# A nanobody against the mannitol-specific phosphotransferase enzyme IIA component

The target, from Bacillota, possibly one domain of the protein: MGLFHKTRDRPVLEDLHIYFVCDAGMGSSAMAASQLQKKLKAHGIICRVKNCAIDEVPEDAQILVSHSNFTQRIQKQFPDVRCYSVQGFMNDEEYEQIVEDIMIFRKKKEEKKNNILEKSNIMLNCHADSSDEAIIAMGKLLKASGYIEEGYIQGMLNRDHSLTTYIGNDIAIPHGEYEVKDCVKKTGIAVMIYPEGIKWADGNVRIVIGIAAKNDDHMAILANIAEKLGEMEMVEKVVTGDVDTIYDILAGDVE

The starting nanobody (VHH): QVQLQESGGGLVQAGGSLRLSCAASGGTFSDYAMGWFRQAPGKEREFVAASGRSGGSTYYADSVRGRFTISRDNAKNTVYLEMNSLKPEDTAVYYCAATRDWLFLVPIPSQYAFWGQGTQVTVSS

Structure prediction before any mutation:
């Protein structure tokens, strides 16, 4: 029985952070946020839409919606955040357009998570005499694949030494410490399989999953990996599998 | 360095609601991702919910999804767990946990460096 084995009869909150931005946090903007949330729910998207002042926009914001009077200021202040504008808080046609664009964004985000792990970054039959050697090998793979700069590798070692990245079930998740986050060029995950195992903290590791991420872009695939590899039967399938099998288990849906 | 104290536990009937609080002191609360874990008698400690440093990213165990809500108030250095539609299976000691790990990587206890002492939640049938 898997920790994440579930039925399909209950809605879940999506990891989609939407803010309606205004200059005063007024009642009309709260009503507009509620209206947008209702329209998203009508299209099958269960998430919270909050209102906030422009100076209070959280750093995890993914989508901002505002009155057109603030568009230029918001685009200037948040150039990397997807922004929408409305000319009227009661303009139903504008909200329908925004909902359609959010559905496209949501689909592209799901497709992007499938590209975070590439088959070329799944290495079989690896050997290492220590956890440090395995971490360095993973760092070199992440660098060769264009995910990190060299300085990230020492950060991976430092991170594992401060609190082991061994997580049980023969799995380790080496990643860099906060101080080297700017060495990440793009989000990527790589997998190295060690059939003979590696002594790692108080355990034995056969699956090393290296992580380079700028934001939370990796969380969907990592959640899937954690769900699947919570069962030792699946761990054995990964350790003995070919690249295609491992990819399907870790990056795809598997029944 | 950071110290965590849970509160709000107690006895509640099935179908009821309860709100847990976890107050943090020492260190800079906004630097920490926060998690709730629980442990029933004779069982392994299990993940319940987690919140990223800003409170925007949240994750839930399947057994509580739709019934529990994690939230945080960085101004009050406090993380909350709102528990609705409680079941006898939710009976456990609930632990608050914190990590400086910036990637918010796993719902696994070994990745959290700081822990509270726990608060008992008992759901009677």
């Amino acid at each position: 029985m898997g920790l994440f084995h579930k039925t399909r009869d209950r809605p879940v909150l999506e990891d989609l952070h939407i803010y309606f931005v205004c200059d005063a946090g007024m009642g009309s903007s709260a009503m507009a946020a509620s209206q947008l949330q209702k329209k998203l729910k009508a299209h099958g998207i269960i998430c919270r839409v909050k209102n906030c002042a422009i100076d209070e926009v959280p750093e995890d914001a993914q989508i901002l919606v505002s009155h057109s009077n603030f568009t230029q200021r918001i685009q200037k202040q948040f150039p990397d955040v997807r922004c929408y504008s409305v000319q009227g808080f009661m303009n139903d046609e504008e909200y329908e357009q925004i909902v359609e664009d959010i559905m496209i964004f949501r689909k592209k985000k799901e497709e992007k998570k499938n590209n975070i792990l590439e088959k070329s970054n799944i290495m079989l039959n690896c050997h290492a005499d220590s956890s440090d050697e395995a971490i360095i090998a993973m760092g070199k793979l992440l660098k060769a694949s264009g995910y990190i700069e060299e300085g990230y590798i020492q950060g991976m070692l430092n991170r594992d030494h401060s609190l082991t990245t061994y997580i049980g079930n023969d799995i380790a998740i080496p990643h860099g410490e906060y101080e080297v986050k700017d060495c990440v060029k793009k989000t990527g995950i790589a997998v190295m399989i060690y059939p003979e195992g590696i002594k790692w903290a108080d355990g034995n590791v056969r699956i090393v999953i290296g992580i380079a991420a700028k934001n939370d872009d990796h969380m969907a695939i990592l959640a899937n990996i954690a769900e699947k590899l919570g069962e030792m039967e699946m761990v054995e399938k990964v350790v003995t599998g070919d690249v295609d099998t491992i990819y399907d288990i870790l990056a795809g849906d598997v029944e | 360095q950071v110290q965590l104290q849970e509160s709000g536990g107690g006895l509640v009937q099935a179908g009821g609601s309860l709100r847990l609080s976890c107050a943090a002191s020492g260190g800079t609360f906004s630097d920490y991702a926060m998690g709730w874990f629980r442990q029933a008698p004779g069982k392994e400690r299990e993940f319940v919910a987690a919140s990223g440093r800003s409170g925007g990213s949240t994750y839930y165990a399947d057994s509580v999804r739709g019934r529990f809500t994690i939230s945080r108030d960085n101004a009050k250095n406090t993380v909350y767990l709102e528990m609705n539609s409680l079941k006898p299976e939710d009976t456990a000691v609930y632990y608050c946990a914190a990590t400086r790990d910036w990637l918010f990587l796993v719902p696994i206890p070994s990745q959290y460096a700081f822990w509270g002492q726990g608060t008992q939640v008992t759901v009677s049938s």

The site centers on a loop around the target's His175, with helices bearing Arg159, His218 and Met219 alongside. The nanobody makes most of its starting contacts through CDR3, while CDR2 reaches the target's Asp216 and Met219. Numbering is sequential along each chain and follows no antibody scheme.

All structures and binding effects here come from computation rather than experiment. Each step mutates the working design, the best one so far, and is compared with it.

## CDR3, CDR2 and the target's Asp216

The first step changes leucine 105 to phenylalanine and serine 110 to threonine, both in CDR3, and computed binding is about level. Leu105 rests against the target's Ile173 and Leu222, whereas Phe105 lies against its Asp216 in a shifted pose. Position 110 only grazes the target either way. Neither mutation is kept.

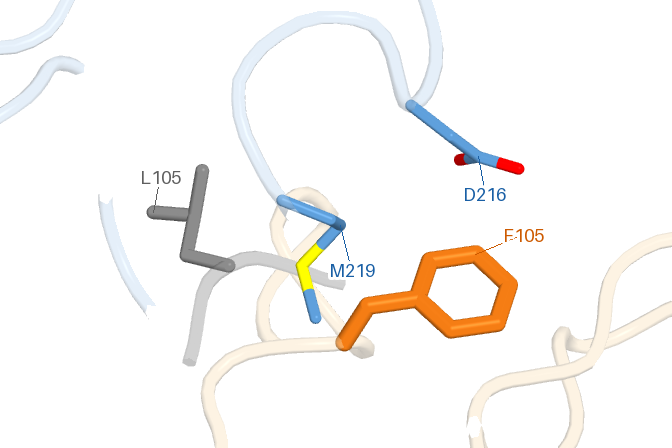
Leucine 105 to phenylalanine, with the old binder overlaid on the new pose: old side chain gray, new one orange, and target Asp216 and Met219 blue. Here and below, any dashes link polar atoms that lie close in one sampled model; the discussion ignores those that don't recur across predictions.

In CDR2, changing glycine 52 to lysine and serine 54 to asparagine is predicted to boost binding. Neither original residue has a steady contact, nor does Asn54, but Lys52 forms a salt bridge with the target's Asp216. The pose shifts, and the binder's Tyr59 gains a hydrogen bond to that same aspartate. Charge pairing is the likely benefit, though the mutations are not tested separately. Both enter the working design.

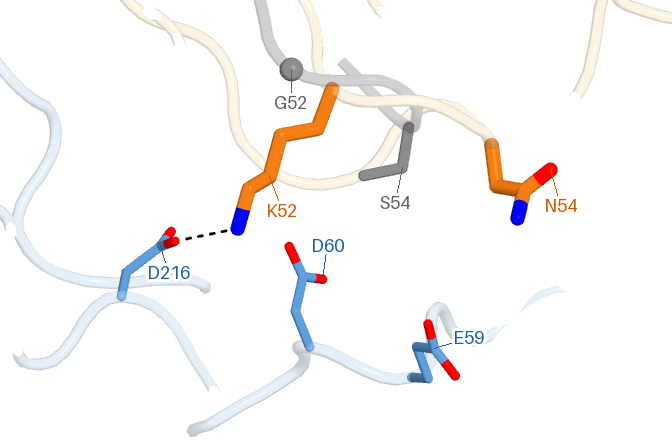
Glycine 52 to lysine and serine 54 to asparagine, with target Glu59, Asp60 and Asp216.

## The hydrophobic stretch of CDR3 and its neighbors

Tryptophan 102 to phenylalanine leaves computed binding essentially unchanged. Trp102 hydrogen-bonds to the backbone of target Gly176 and lies against Glu177, Tyr178 and Lys181. Phenylalanine cannot donate that bond but touches all these residues, and the binder's Gln111 picks up target Ile173. Aromatic packing may matter more here than the hydrogen bond. The working design keeps Trp102.

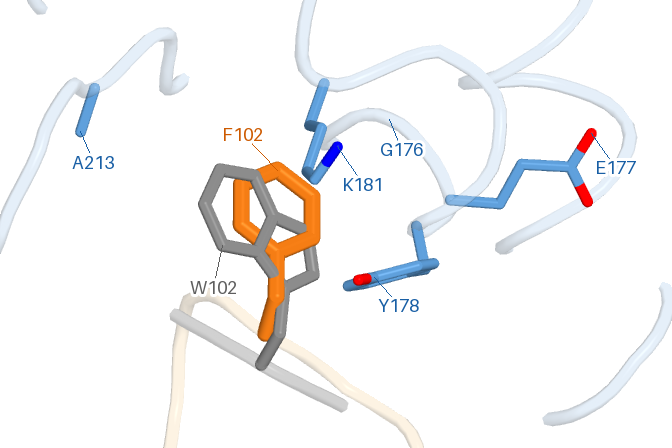
Tryptophan 102 to phenylalanine, with target Gly176, Glu177, Tyr178 and Lys181.

With proline 107 to leucine and tyrosine 112 to aspartate, computed binding goes down sharply. Pro107 sits against the target's Pro11, and Tyr112 just brushes its Leu163. The variant has no reliable pose, so contacts cannot tell us which mutation is responsible. Both are discarded.

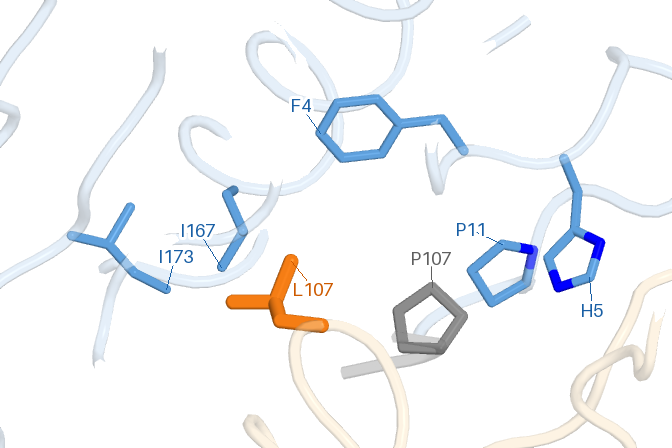
Proline 107 to leucine, overlaid on the earlier pose, with target Phe4, His5 and Pro11.

Changing tyrosine 59 to histidine in CDR2 and serine 110 to histidine in CDR3 is predicted to diminish binding greatly. Tyr59 fits against the target's Leu13 and Met219 while bonding to Asp216, and Ser110 is peripheral. The shorter, more polar histidine may be unable to do both of tyrosine's jobs, but the variant's placement is too uncertain to check. The pair is dropped.

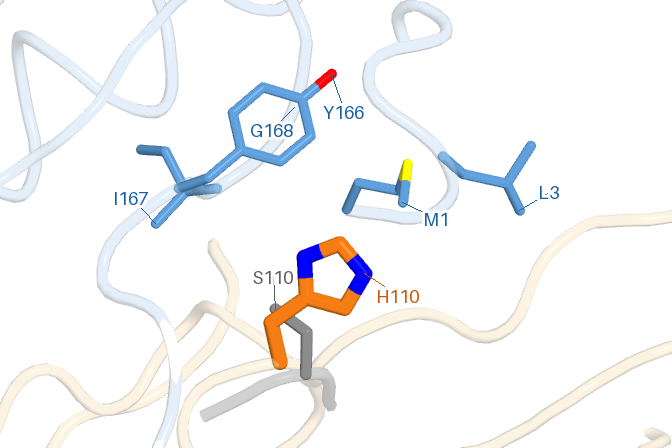
Serine 110 to histidine, with target Leu3, Tyr166 and Ile167.

Leucine 103 to phenylalanine, on its own, makes computed binding go down. Leu103 nestles among the target's His175, Ala213 and His218, and its backbone hydrogen-bonds to His218. Phe103 keeps His175 and Ala213 but loses His218 entirely, which suggests that the ring is too bulky to sit the same way. New hydrogen bonds from CDR2 to target His17 and Asp15 do not compensate, so leucine stays.

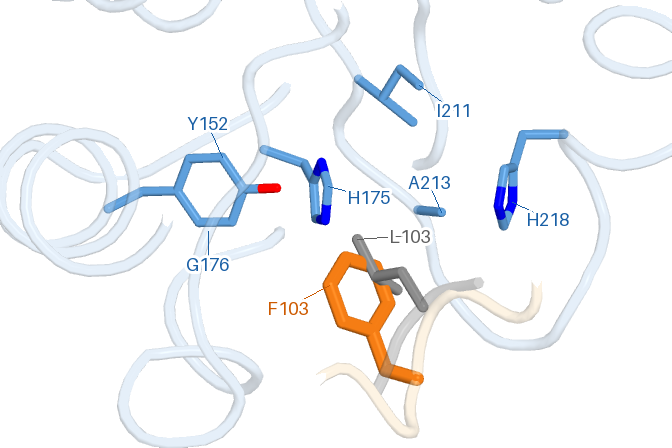
Leucine 103 to phenylalanine, with target His175, Ala213 and His218.

Next comes proline 107 to isoleucine, and computed binding goes up by a large margin. Both side chains touch the target's Pro11, and the binder's Leu105 now also reaches target Ala223. These modest changes do not explain the size of the gain; perhaps replacing the rigid proline lets the loop settle better. Ile107 is carried forward. Proline is evidently dispensable, so the earlier loss with Leu107 may reflect its different branching or the accompanying Asp112.

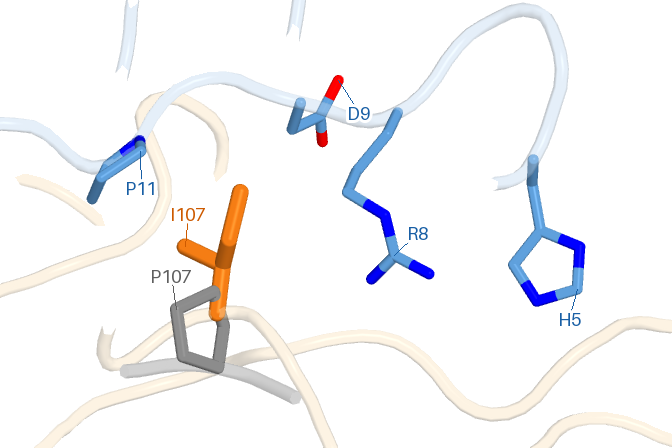
Proline 107 to isoleucine, with target His5, Arg8, Asp9 and Pro11.

## CDR3 at the target's Arg159

A step combining leucine 105 to aspartate with glutamine 111 to glycine is predicted to diminish binding severely. Leu105 covers the target's Leu222 and Ala223. Gln111 hydrogen-bonds to its Arg159 and the backbone of Thr164, and leans on Ile167. No dependable pose emerges, but either a charge on a nonpolar patch or the loss of glutamine's side chain could be costly. Neither mutation is retained.

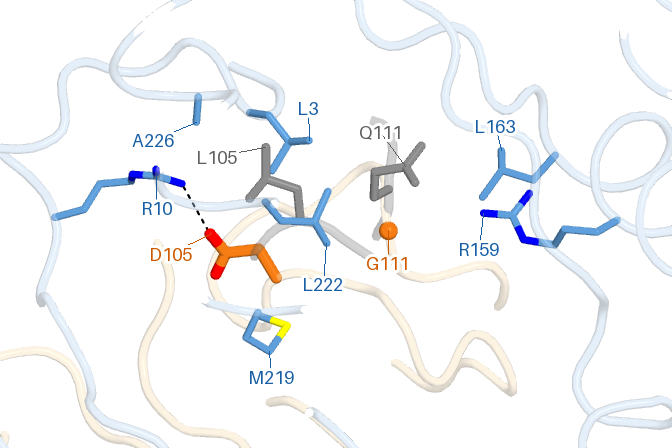
Leucine 105 to aspartate and glutamine 111 to glycine, with target Arg159, Leu163, Met219 and Leu222.

Computed binding goes down steeply with aspartate 101 to asparagine and serine 110 to glycine. Asp101 makes a salt bridge to the target's Arg159 and a hydrogen bond to its His175, while Ser110 hardly makes contact. Asparagine has a similar shape but no charge, making the salt bridge the main suspect, although glycine could also loosen the loop. The variant cannot be placed with confidence and is set aside.

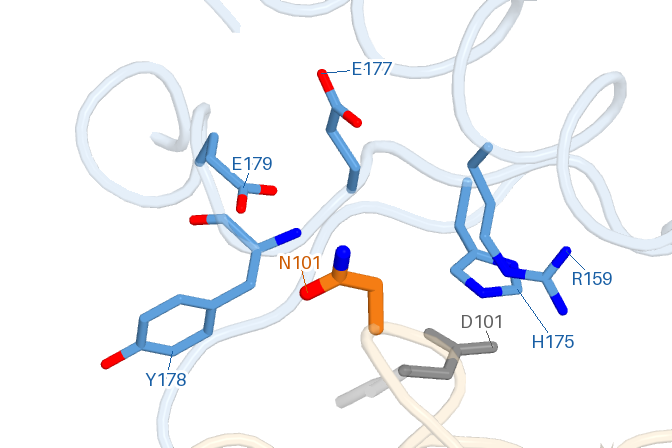
Aspartate 101 to asparagine, overlaid on the earlier pose, with target Arg159 and His175.

## The CDR2 edge and the CDR3 contacts nearby

For tyrosine 59 to phenylalanine plus leucine 103 to serine, computed binding goes far down. Phe59 still meets the target's Leu13 and Met219 but lacks the hydroxyl that bonds to Asp216. Little Ser103 holds none of leucine's contacts steadily. The binder's Ile108 also loses target Phe4, while its Ser63 gains a backbone hydrogen bond to target Asp9. Both mutations remove interactions, so the cost cannot be assigned to one, and both are rejected.

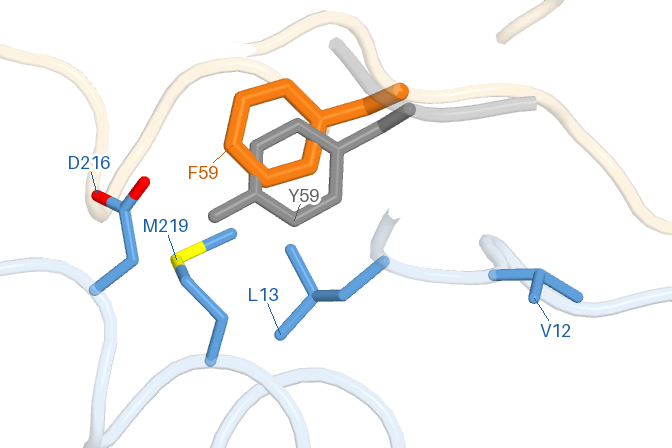
Tyrosine 59 to phenylalanine, with target Val12, Leu13, Asp216 and Met219.

Threonine 58 to asparagine together with tyrosine 59 to leucine is predicted to diminish binding. Asn58 keeps threonine's backbone hydrogen bond with the target's Glu14 and adds further contact with it. Leu59 lies against target Val12, Leu13 and Met219 but cannot bond to Asp216. Elsewhere, the binder's Ser57 loses target His17, and Asp101 loses its packing against Arg159. Nonpolar contact alone may be insufficient at position 59. The working design stands.

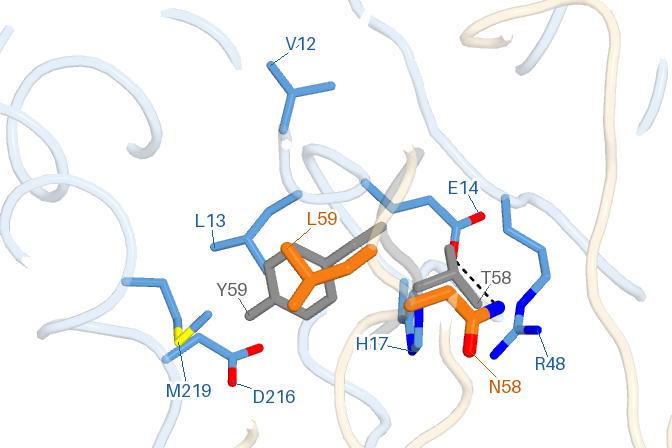
Threonine 58 to asparagine and tyrosine 59 to leucine, with target Leu13, Glu14, Asp216 and Met219.

When glycine 55 becomes isoleucine and serine 110 becomes tyrosine, computed binding goes down heavily. Gly55 has a backbone hydrogen bond to the target's Tyr19, whereas Ile55 merely skims its Pro58. Tyr110 makes firmer contact than serine, against target Leu3 and Ile167. However, the binder's Gln111 loses its bonds to Arg159 and Thr164, and Ser57 loses its bond to Asp216. Added bulk seems to displace neighboring polar contacts, and the pair is left behind.

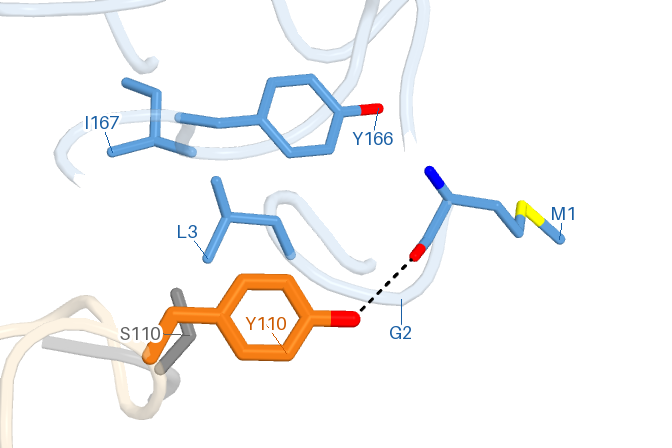
Serine 110 to tyrosine, with target Leu3, Tyr166 and Ile167.

Serine 57 to asparagine with threonine 58 to asparagine is predicted to boost binding. Position 57 keeps its hydrogen bond to the target's Asp216 and trades His17 for contact with Leu13. Position 58 gives up its backbone bond with target Glu14 and rests against Asp15. These exchanges do not clearly explain the gain, but both mutations join the working design. Since Asn58 is tolerated here, Leu59 looks the likelier cause of their earlier joint loss.

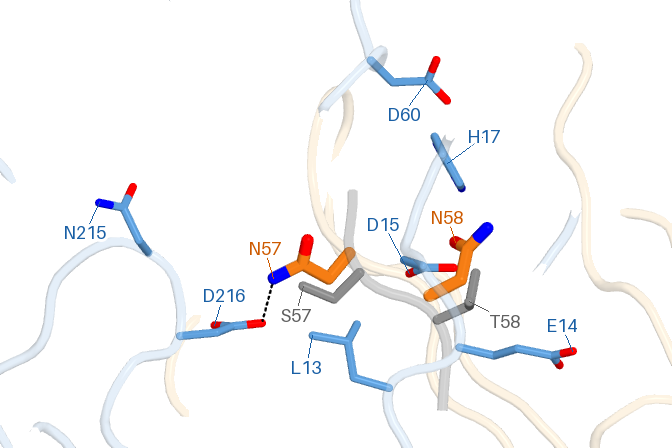
Serine 57 and threonine 58, each to asparagine, with target Leu13, Glu14, Asp15, His17 and Asp216.

Reverting asparagine 58 to threonine while changing leucine 103 to phenylalanine sends computed binding down drastically. Beforehand, Asn58 touches the target's Asp15 and Leu103 sits among its His175, Ala213 and His218; afterward there is no trustworthy pose. Phe103 is already unfavorable alone, though the reversion may add to the loss. Neither is kept.

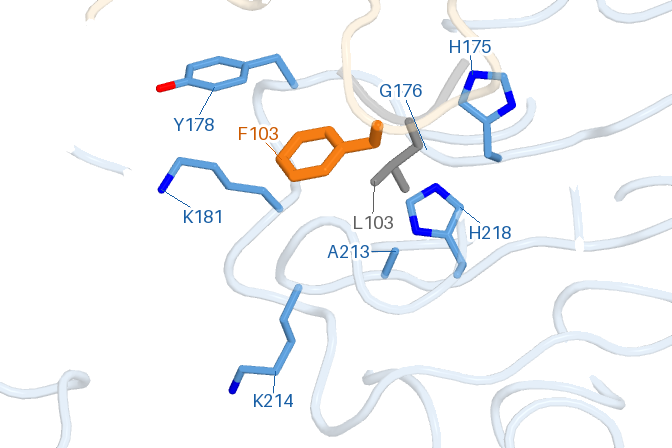
Leucine 103 to phenylalanine, with target His175, Ala213 and His218.

## The whole interface

The best design carries Lys52, Asn54, Asn57, Asn58 and Ile107. Its computed binding is far above the starting level, and its interface is modelled with confidence.

Its sequence: QVQLQESGGGLVQAGGSLRLSCAASGGTFSDYAMGWFRQAPGKEREFVAASKRNGGNNYYADSVRGRFTISRDNAKNTVYLEMNSLKPEDTAVYYCAATRDWLFLVIIPSQYAFWGQGTQVTVSS

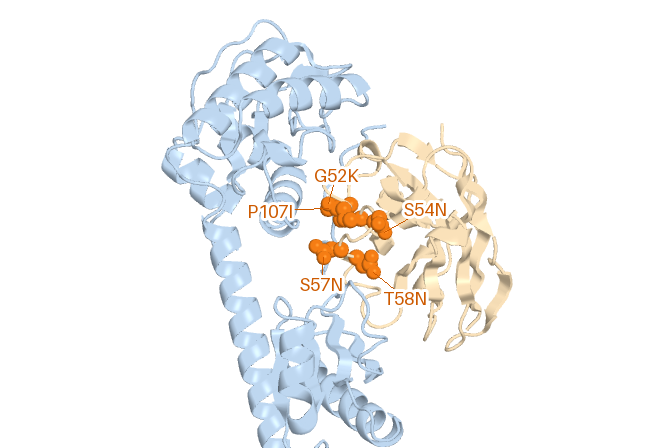
The final complex, with the target pale blue, the binder pale orange and side chains that differ from the start as orange spheres.

The predictions favor a nonpolar CDR3 core flanked by matched polar groups. In that core, binder position 102 takes tryptophan or phenylalanine, 103 suits leucine beside target His218, and 107 suits isoleucine against target Pro11. Position 105 appears to need a hydrophobic side chain. On one flank, the binder's Asp101 and Gln111 engage target Arg159. On the other, Lys52, Asn57 and Tyr59 converge on target Asp216, with the tyrosine ring also covering Leu13 and Met219.

The clearest thing to avoid is phenylalanine at 103. Paired mutations also argue, less directly, against shrinking 103, neutralizing 101, putting a charge at 105, stripping the side chain from 111, replacing Tyr59, or adding bulk at 55 and 110.